# Fitting a Small Helical Binder to a Greasy Patch Ringed by Charge

The site poses a mixed chemical problem. Met72, Leu74, Met75 and Leu78 of the target offer a greasy surface, but charge surrounds it: basic Arg66, Lys68, Arg70 and Lys108, and acidic Asp79, Asp82, Glu84 and Asp86. A binder has to cover the grease without burying charges that have no partner. The target is a nucleotidyltransferase domain-containing protein; the binder is a three-helix miniprotein of 65 residues.

Target sequence: MIEINKHTEEKPNQYEIIPEVVNFIANKLKPKKIILFGSCARGSITSYSDIDLCIVMEEKIEPKERVKLRSMLLMDMLDITDFEIDMFICSEEAWEQKHKDQGTFIGKIYKEGKLLYGR

Starting binder, the first baseline: MTYNEQILALLQEHDRLLELDEIFEGEVGAGERRRRIREIRARLAELKAASPAGFQRFRDAYAAQ

Structures and binding changes alike are a computational model's predictions, not observations. Each variant is compared with the baseline, which is replaced only when a variant is predicted to do better.

## p.Phe58Leu

Q: Phe58, in the binder's helix 3, lies against the target's Met75. With leucine there instead, does the p.Phe58Leu variant still hold onto the target as well as before?

A: No, it is predicted to hold on less well, so the baseline stays. Leu58 has no lasting contact with the target, the binder shifts, and Asp15 loses its salt bridge with the target's Arg70. Leucine is smaller and lacks the aromatic ring, which probably leaves Met75 poorly covered.

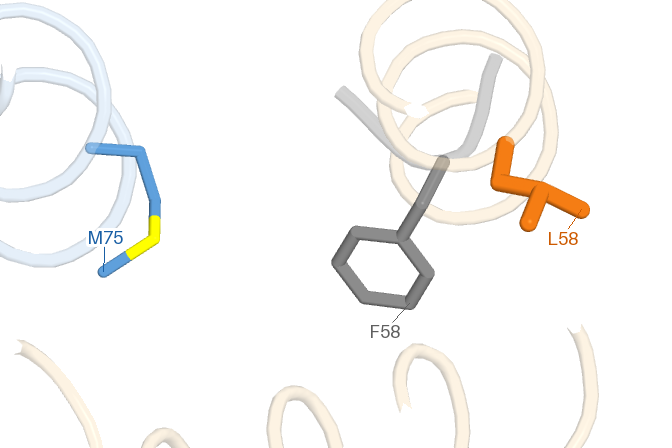
Close-up of p.Phe58Leu with the target's Met75; the old side chain is gray, the new one orange and the target's residues blue. The close-ups each come from a single predicted structure, whose polar contacts are dashed; the text counts only contacts that most of the models share.

## p.Asp15Ala

Q: Asp15, in helix 1, touches the target's Val67 and forms a salt bridge with its Arg70. Alanine can't carry that charge. Is the p.Asp15Ala variant a stronger binder?

A: No, it is predicted to bind about as well, and the baseline stays. Ala15 makes only slight contact with Val67 and Ser71. The salt bridge seems to add little overall, perhaps because water can satisfy both charges when they are apart.

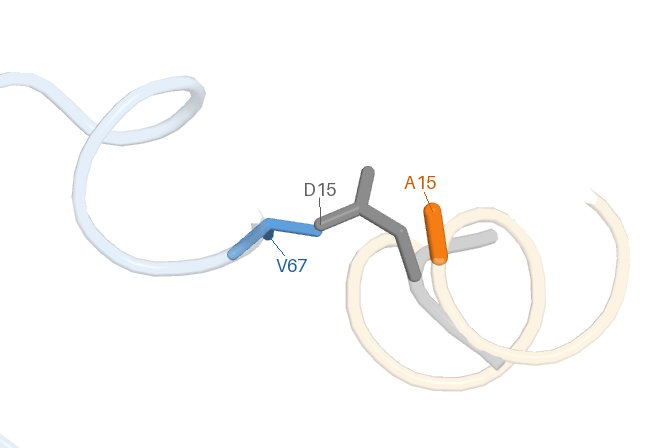
Close-up of p.Asp15Ala with the target's Val67, the old binder laid onto the new pose.

## p.Leu11Tyr

Q: Leu11, in helix 1, sits against the target's Ser71 and Met75. True or false: p.Leu11Tyr would cost the binder some of its predicted binding to the target.

A: True, and the predicted loss is large; the baseline stays. Tyr11 still reaches Met75, but the binder shifts, Asp15 loses its salt bridge with Arg70, and Glu22 comes away from the target's Phe88. Tyrosine is probably too bulky for a place that leucine fills.

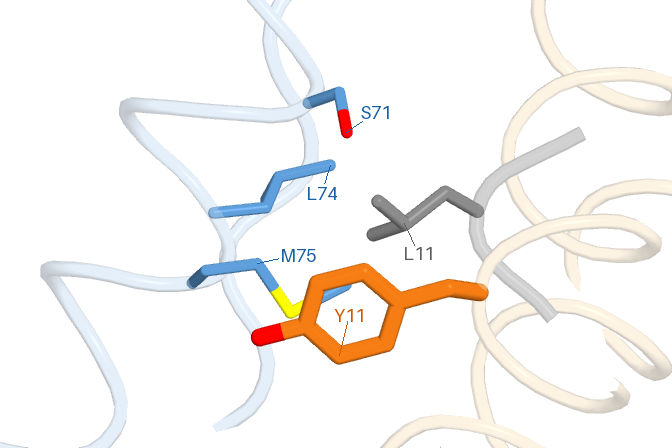
Close-up of p.Leu11Tyr with the target's Ser71, Leu74 and Met75.

## p.Arg34Met

Q: Arg34, in helix 2, forms salt bridges with the target's Asp50, Asp52 and Asp86. So if I introduce p.Arg34Met, does predicted binding go down?

A: No, it is expected to hold steady, and the baseline stays. Met34 only grazes Asp50, so three salt bridges disappear at no clear cost. Charges at the rim, where water can reach them, may gain little from pairing.

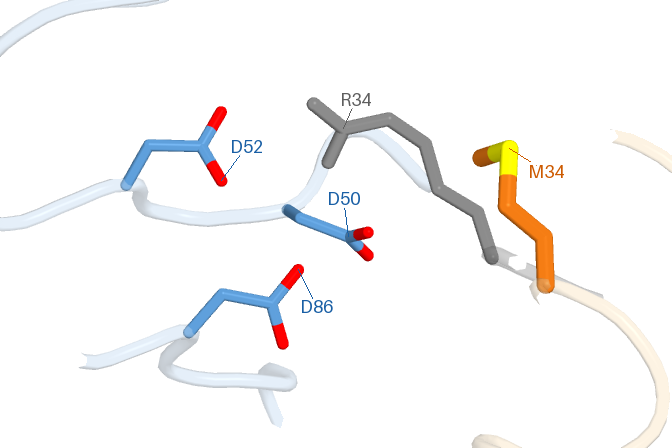
Close-up of p.Arg34Met with the target's Asp50, Asp52 and Asp86.

## p.Arg41His

Q: Arg41, in helix 2, lies along the target's Leu78, Asp82 and Glu84, and its side chain hydrogen-bonds to the backbone of Met77, Thr81, Asp82 and Phe83. Does the p.Arg41His variant still hold onto the target as well as before?

A: Yes, and even better, according to the model. This variant becomes the new baseline. His41 keeps contact with Leu78 and Glu84 but gives up the hydrogen bonds. One possible reason is that a smaller, less strongly charged side chain costs less to bury here.

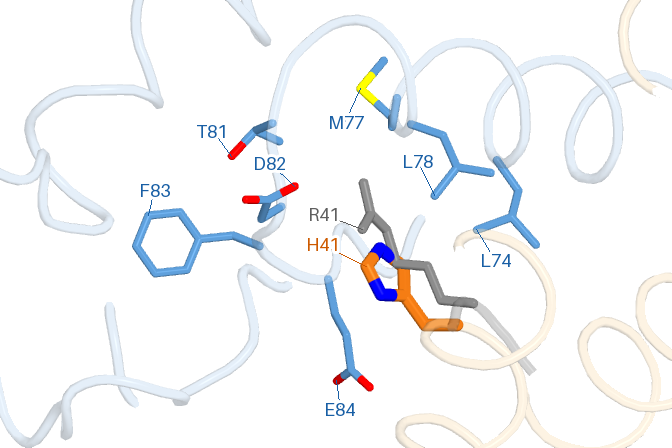
Close-up of p.Arg41His with the target's Leu74, Met77, Leu78, Thr81, Asp82, Phe83 and Glu84.

## p.His14Tyr

Q: The baseline now carries His41. His14, in helix 1, rests on the target's Leu74. Is the p.His14Tyr variant a stronger binder?

A: No, it is predicted to be a weaker one, and the baseline stays. Tyr14 covers Leu74 and reaches Arg70 too, so its own contacts don't explain the loss. Nearby, Leu18 comes away from the target's Phe88; the larger ring may be crowding its neighbors.

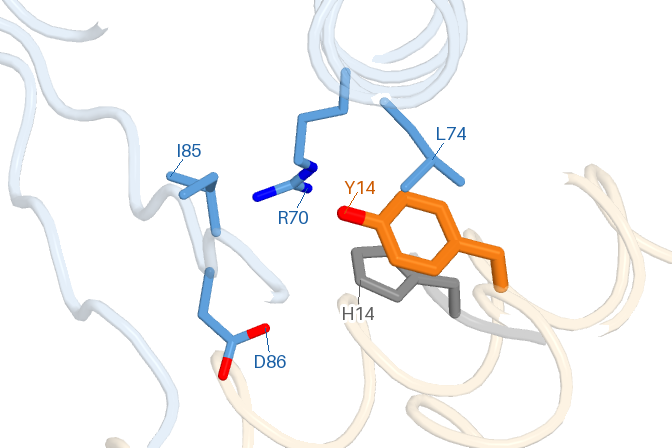
Close-up of p.His14Tyr with the target's Arg70, Leu74, Ile85 and Asp86.

## p.Arg38His

Q: Arg38, in helix 2, makes only slight contact with the target's Glu84 in this baseline. True or false: p.Arg38His would cost the binder some of its predicted binding to the target.

A: False; binding is predicted to be retained, though not improved, so the baseline stays. His38 lies against Glu84 and hydrogen-bonds to it. A polar contact with one acidic residue at the edge appears to be worth little.

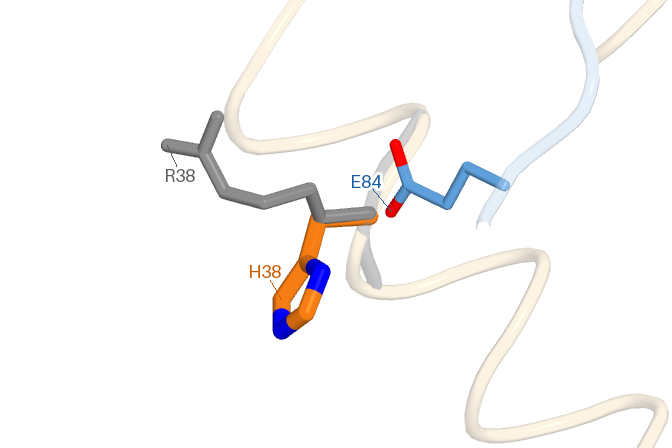
Close-up of p.Arg38His with the target's Glu84.

## p.Glu27Pro

Q: Glu27, in the loop between helices 1 and 2, forms a salt bridge with the target's Lys108. So if I introduce p.Glu27Pro, does predicted binding go down?

A: No, it should hold steady, and the baseline stays. Pro27 has no lasting contact with the target, and nearby Glu25 loses its own contacts with Lys108. The model seems to give these charge pairs in the loop little weight.

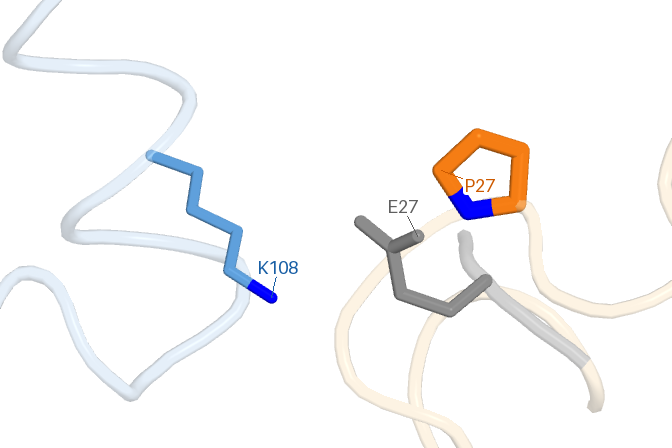
Close-up of p.Glu27Pro with the target's Lys108.

## p.Lys48Arg

Q: Lys48, in helix 2, forms a salt bridge with the target's Asp79, and its side chain hydrogen-bonds to the backbone of Leu78. Does the p.Lys48Arg variant, with its positive charge kept, still hold onto the target as well as before?

A: No, it is predicted to hold on less well, and the baseline stays. Arg48 keeps the salt bridge and lies against Leu78, but loses the hydrogen bond. Across the interface, Asp15 also drops its salt bridge with Arg70. Charge alone evidently isn't enough; arginine's larger head group may fit less well.

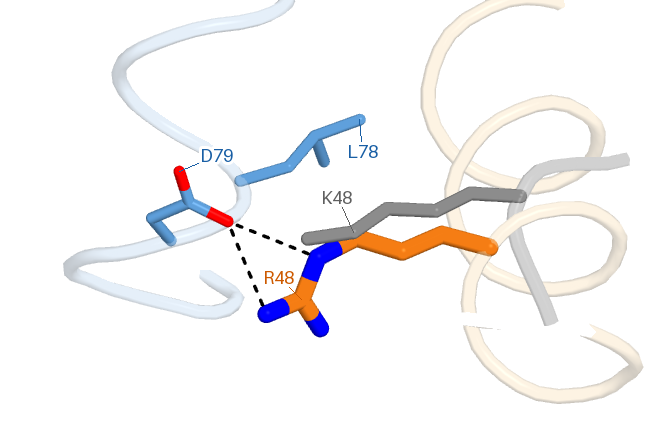
Close-up of p.Lys48Arg with the target's Leu78 and Asp79.

## p.Tyr62Ala

Q: Tyr62, in helix 3, spreads over the target's Lys68, Ser71, Met72 and Met75, and hydrogen-bonds to Ser71. Is the p.Tyr62Ala variant a stronger binder?

A: No, it is predicted to be a much weaker one, and the baseline stays. Ala62 keeps no lasting contact, and the binder shifts. Alanine removes both the broad aromatic surface and the hydroxyl, so the loss is probably direct.

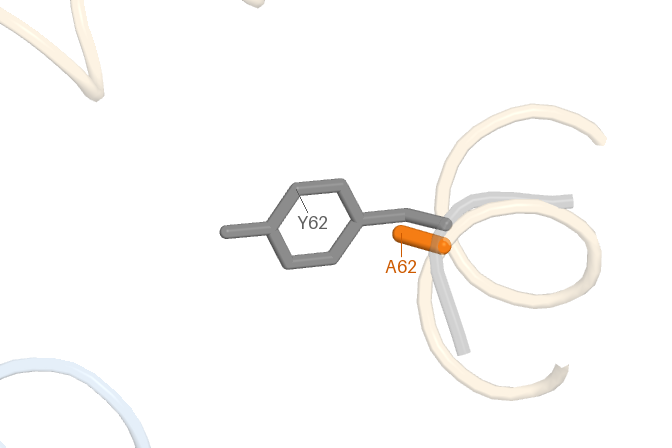
Close-up of p.Tyr62Ala, the old binder laid onto the new pose; no target residue is close enough to be drawn.

## p.Arg34Asn

Q: Arg34 in helix 2 comes up again, now with salt bridges to the target's Asp50 and Asp86. True or false: p.Arg34Asn would cost the binder some of its predicted binding to the target.

A: False; binding is predicted to be retained at about the same level, and the baseline stays. Asn34 is short and uncharged and makes no lasting contact. As with methionine, losing the arginine's charge pairs carries no clear cost.

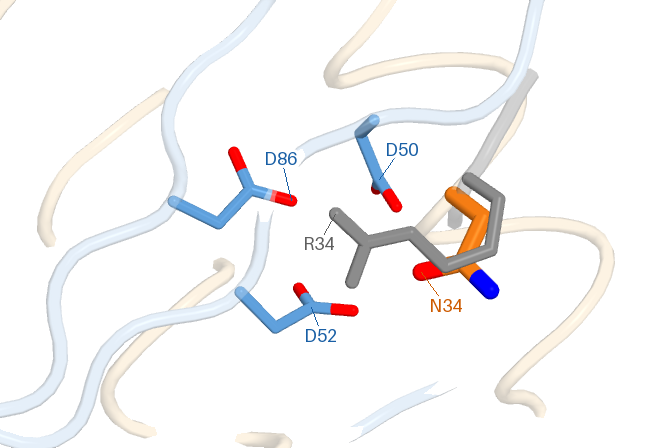
Close-up of p.Arg34Asn with the target's Asp50, Asp52 and Asp86.

## p.Ala45Tyr

Q: Ala45, in helix 2, just grazes the target's Leu78. Tyrosine would add a large ring. So if I introduce p.Ala45Tyr, does predicted binding go down?

A: Yes, it is predicted to drop, and the baseline stays. Tyr45 does gain contact with Leu78 and Asp82, but the binder shifts, and Leu11 loses Ser71 while Asp15 loses its salt bridge with Arg70. The ring probably needs more room than this spot offers.

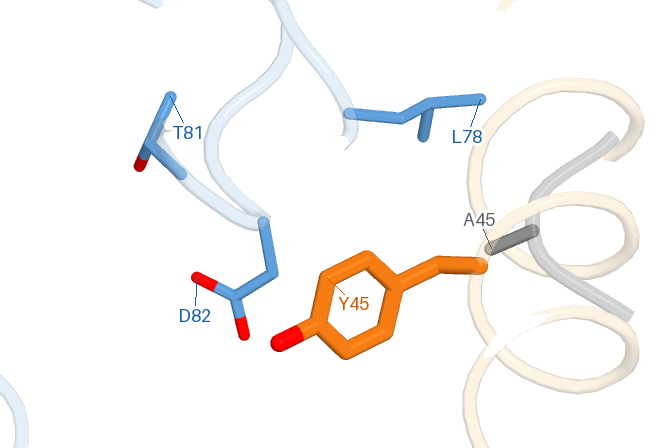
Close-up of p.Ala45Tyr with the target's Leu78, Thr81 and Asp82.

## p.Arg34Trp

Q: At Arg34, which pairs with the target's Asp50 and Asp86, the change is now to a large aromatic residue. Does the p.Arg34Trp variant still hold onto the target as well as before?

A: Yes, just as well, by the model's estimate, and the baseline stays. Trp34 finds no lasting contact. Greasy, polar and aromatic replacements all come out level, so this position seems tolerant.

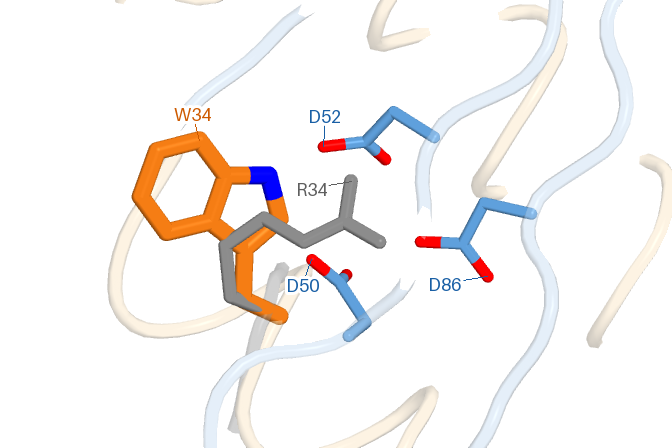
Close-up of p.Arg34Trp with the target's Asp50, Asp52 and Asp86.

## p.Glu22Asp

Q: Glu22, in helix 1, forms a salt bridge with the target's Arg70 and lies against Phe88 and Phe105. Aspartate keeps the charge on a shorter side chain. Is the p.Glu22Asp variant a stronger binder?

A: No, it is predicted to be a weaker one, and the baseline stays. Asp22 makes only slight contact with Arg66 and Arg70 and leaves both phenylalanines, while Leu18 loses Asp86 and Phe88. The likely reason is reach: the shorter side chain falls short.

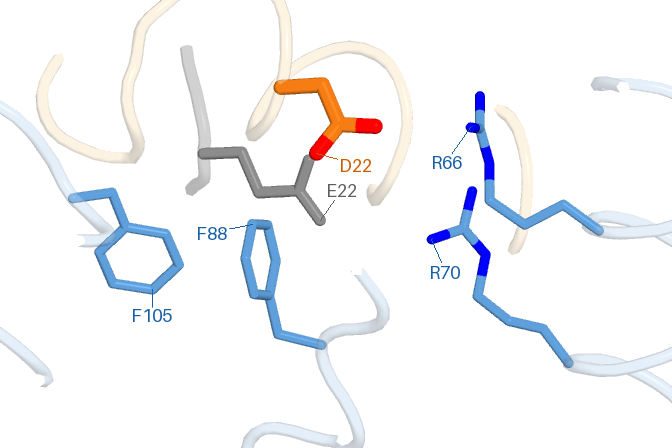
Close-up of p.Glu22Asp with the target's Arg66, Arg70, Phe88 and Phe105.

## p.Glu25Met

Q: Glu25, in the loop after helix 1, touches the target's Thr104 and Lys108 and forms a salt bridge with Lys108. True or false: p.Glu25Met would cost the binder some of its predicted binding to the target.

A: False; it is predicted to gain binding, and this variant becomes the new baseline. Met25 lies against Gly103, Thr104 and Phe105, and its backbone hydrogen-bonds to Lys108. A greasy side chain probably suits Phe105 better than a charged one does.

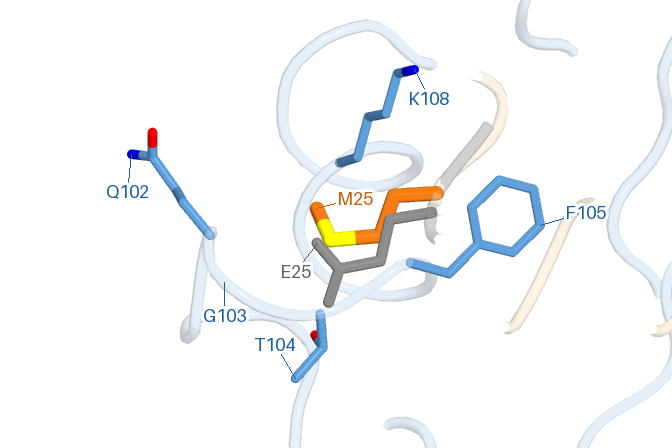
Close-up of p.Glu25Met with the target's Gln102, Gly103, Thr104, Phe105 and Lys108.

## p.Arg38Lys

Q: The baseline now carries His41 and Met25. In it, Arg38 of helix 2 lies against the target's Glu84 and forms a salt bridge with it. So if I introduce p.Arg38Lys, does predicted binding go down?

A: No, it is expected to hold steady, and the baseline stays. Lys38 keeps the salt bridge, and its side chain adds a hydrogen bond to the backbone of Tyr48. The positive charge is conserved, which fits the level result.

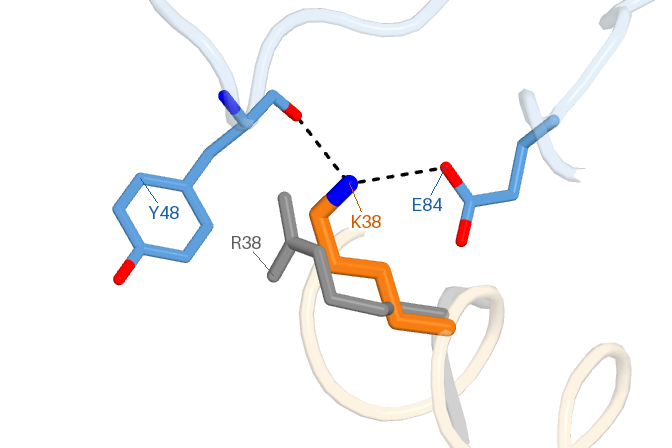
Close-up of p.Arg38Lys with the target's Tyr48 and Glu84.

## p.Gln65Ala

Q: Gln65, the binder's last residue, only brushes the target's Lys68. Does the p.Gln65Ala variant still hold onto the target as well as before?

A: Yes, just as well, the model predicts, and the baseline stays. Ala65 brushes Lys68 in the same way. The longer polar side chain was doing little, so there is little to lose.

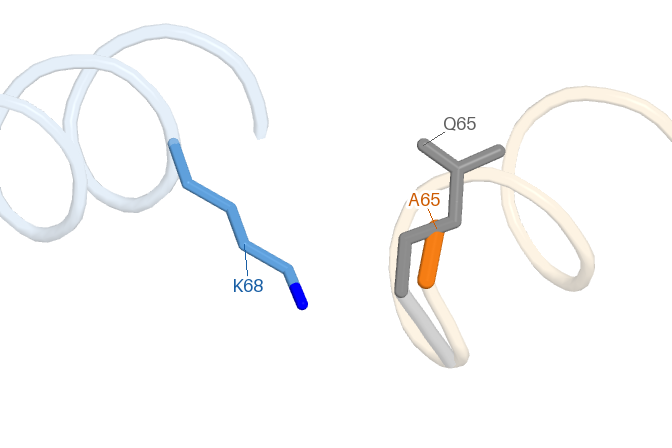
Close-up of p.Gln65Ala with the target's Lys68.

## The best design

The best predicted design is the baseline carrying p.Arg41His/p.Glu25Met, and it is predicted to bind better than the starting binder.

Final binder: MTYNEQILALLQEHDRLLELDEIFMGEVGAGERRRRIREIHARLAELKAASPAGFQRFRDAYAAQ

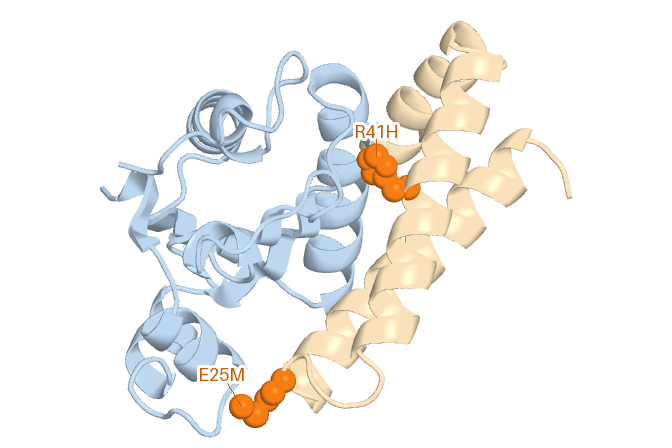
The whole final complex, target pale blue and binder pale orange, with the side chains that differ from the start as orange spheres.

## What this target wants from a binder

The predictions favor a well-fitted greasy core. Tyr62 matters most in helix 3, where a broad aromatic side chain with a hydroxyl covers Lys68, Ser71 and Met72. Phe58 should stay aromatic over Met75. Leu11 should stay a compact greasy residue, His14 is favored over tyrosine, and position 45 should stay small. Leu18, Leu44, Phe55 and Arg59 also touch the target, but no change tests them.

Around that core, length matters as well as charge. Glutamate is favored over aspartate at 22, and lysine over arginine at 48. Histidine is favored over arginine at 41, and methionine over glutamate at 25, next to Phe105.

The rim is forgiving. Asp15, Glu27, Arg34, Arg38 and Gln65 all accept the changes tried, so extra salt bridges there are poor places to look for gains. Above all, the predictions advise against adding bulk to the tightly fitted helix faces: a new side chain can gain contacts of its own while the binder as a whole is predicted to bind less well.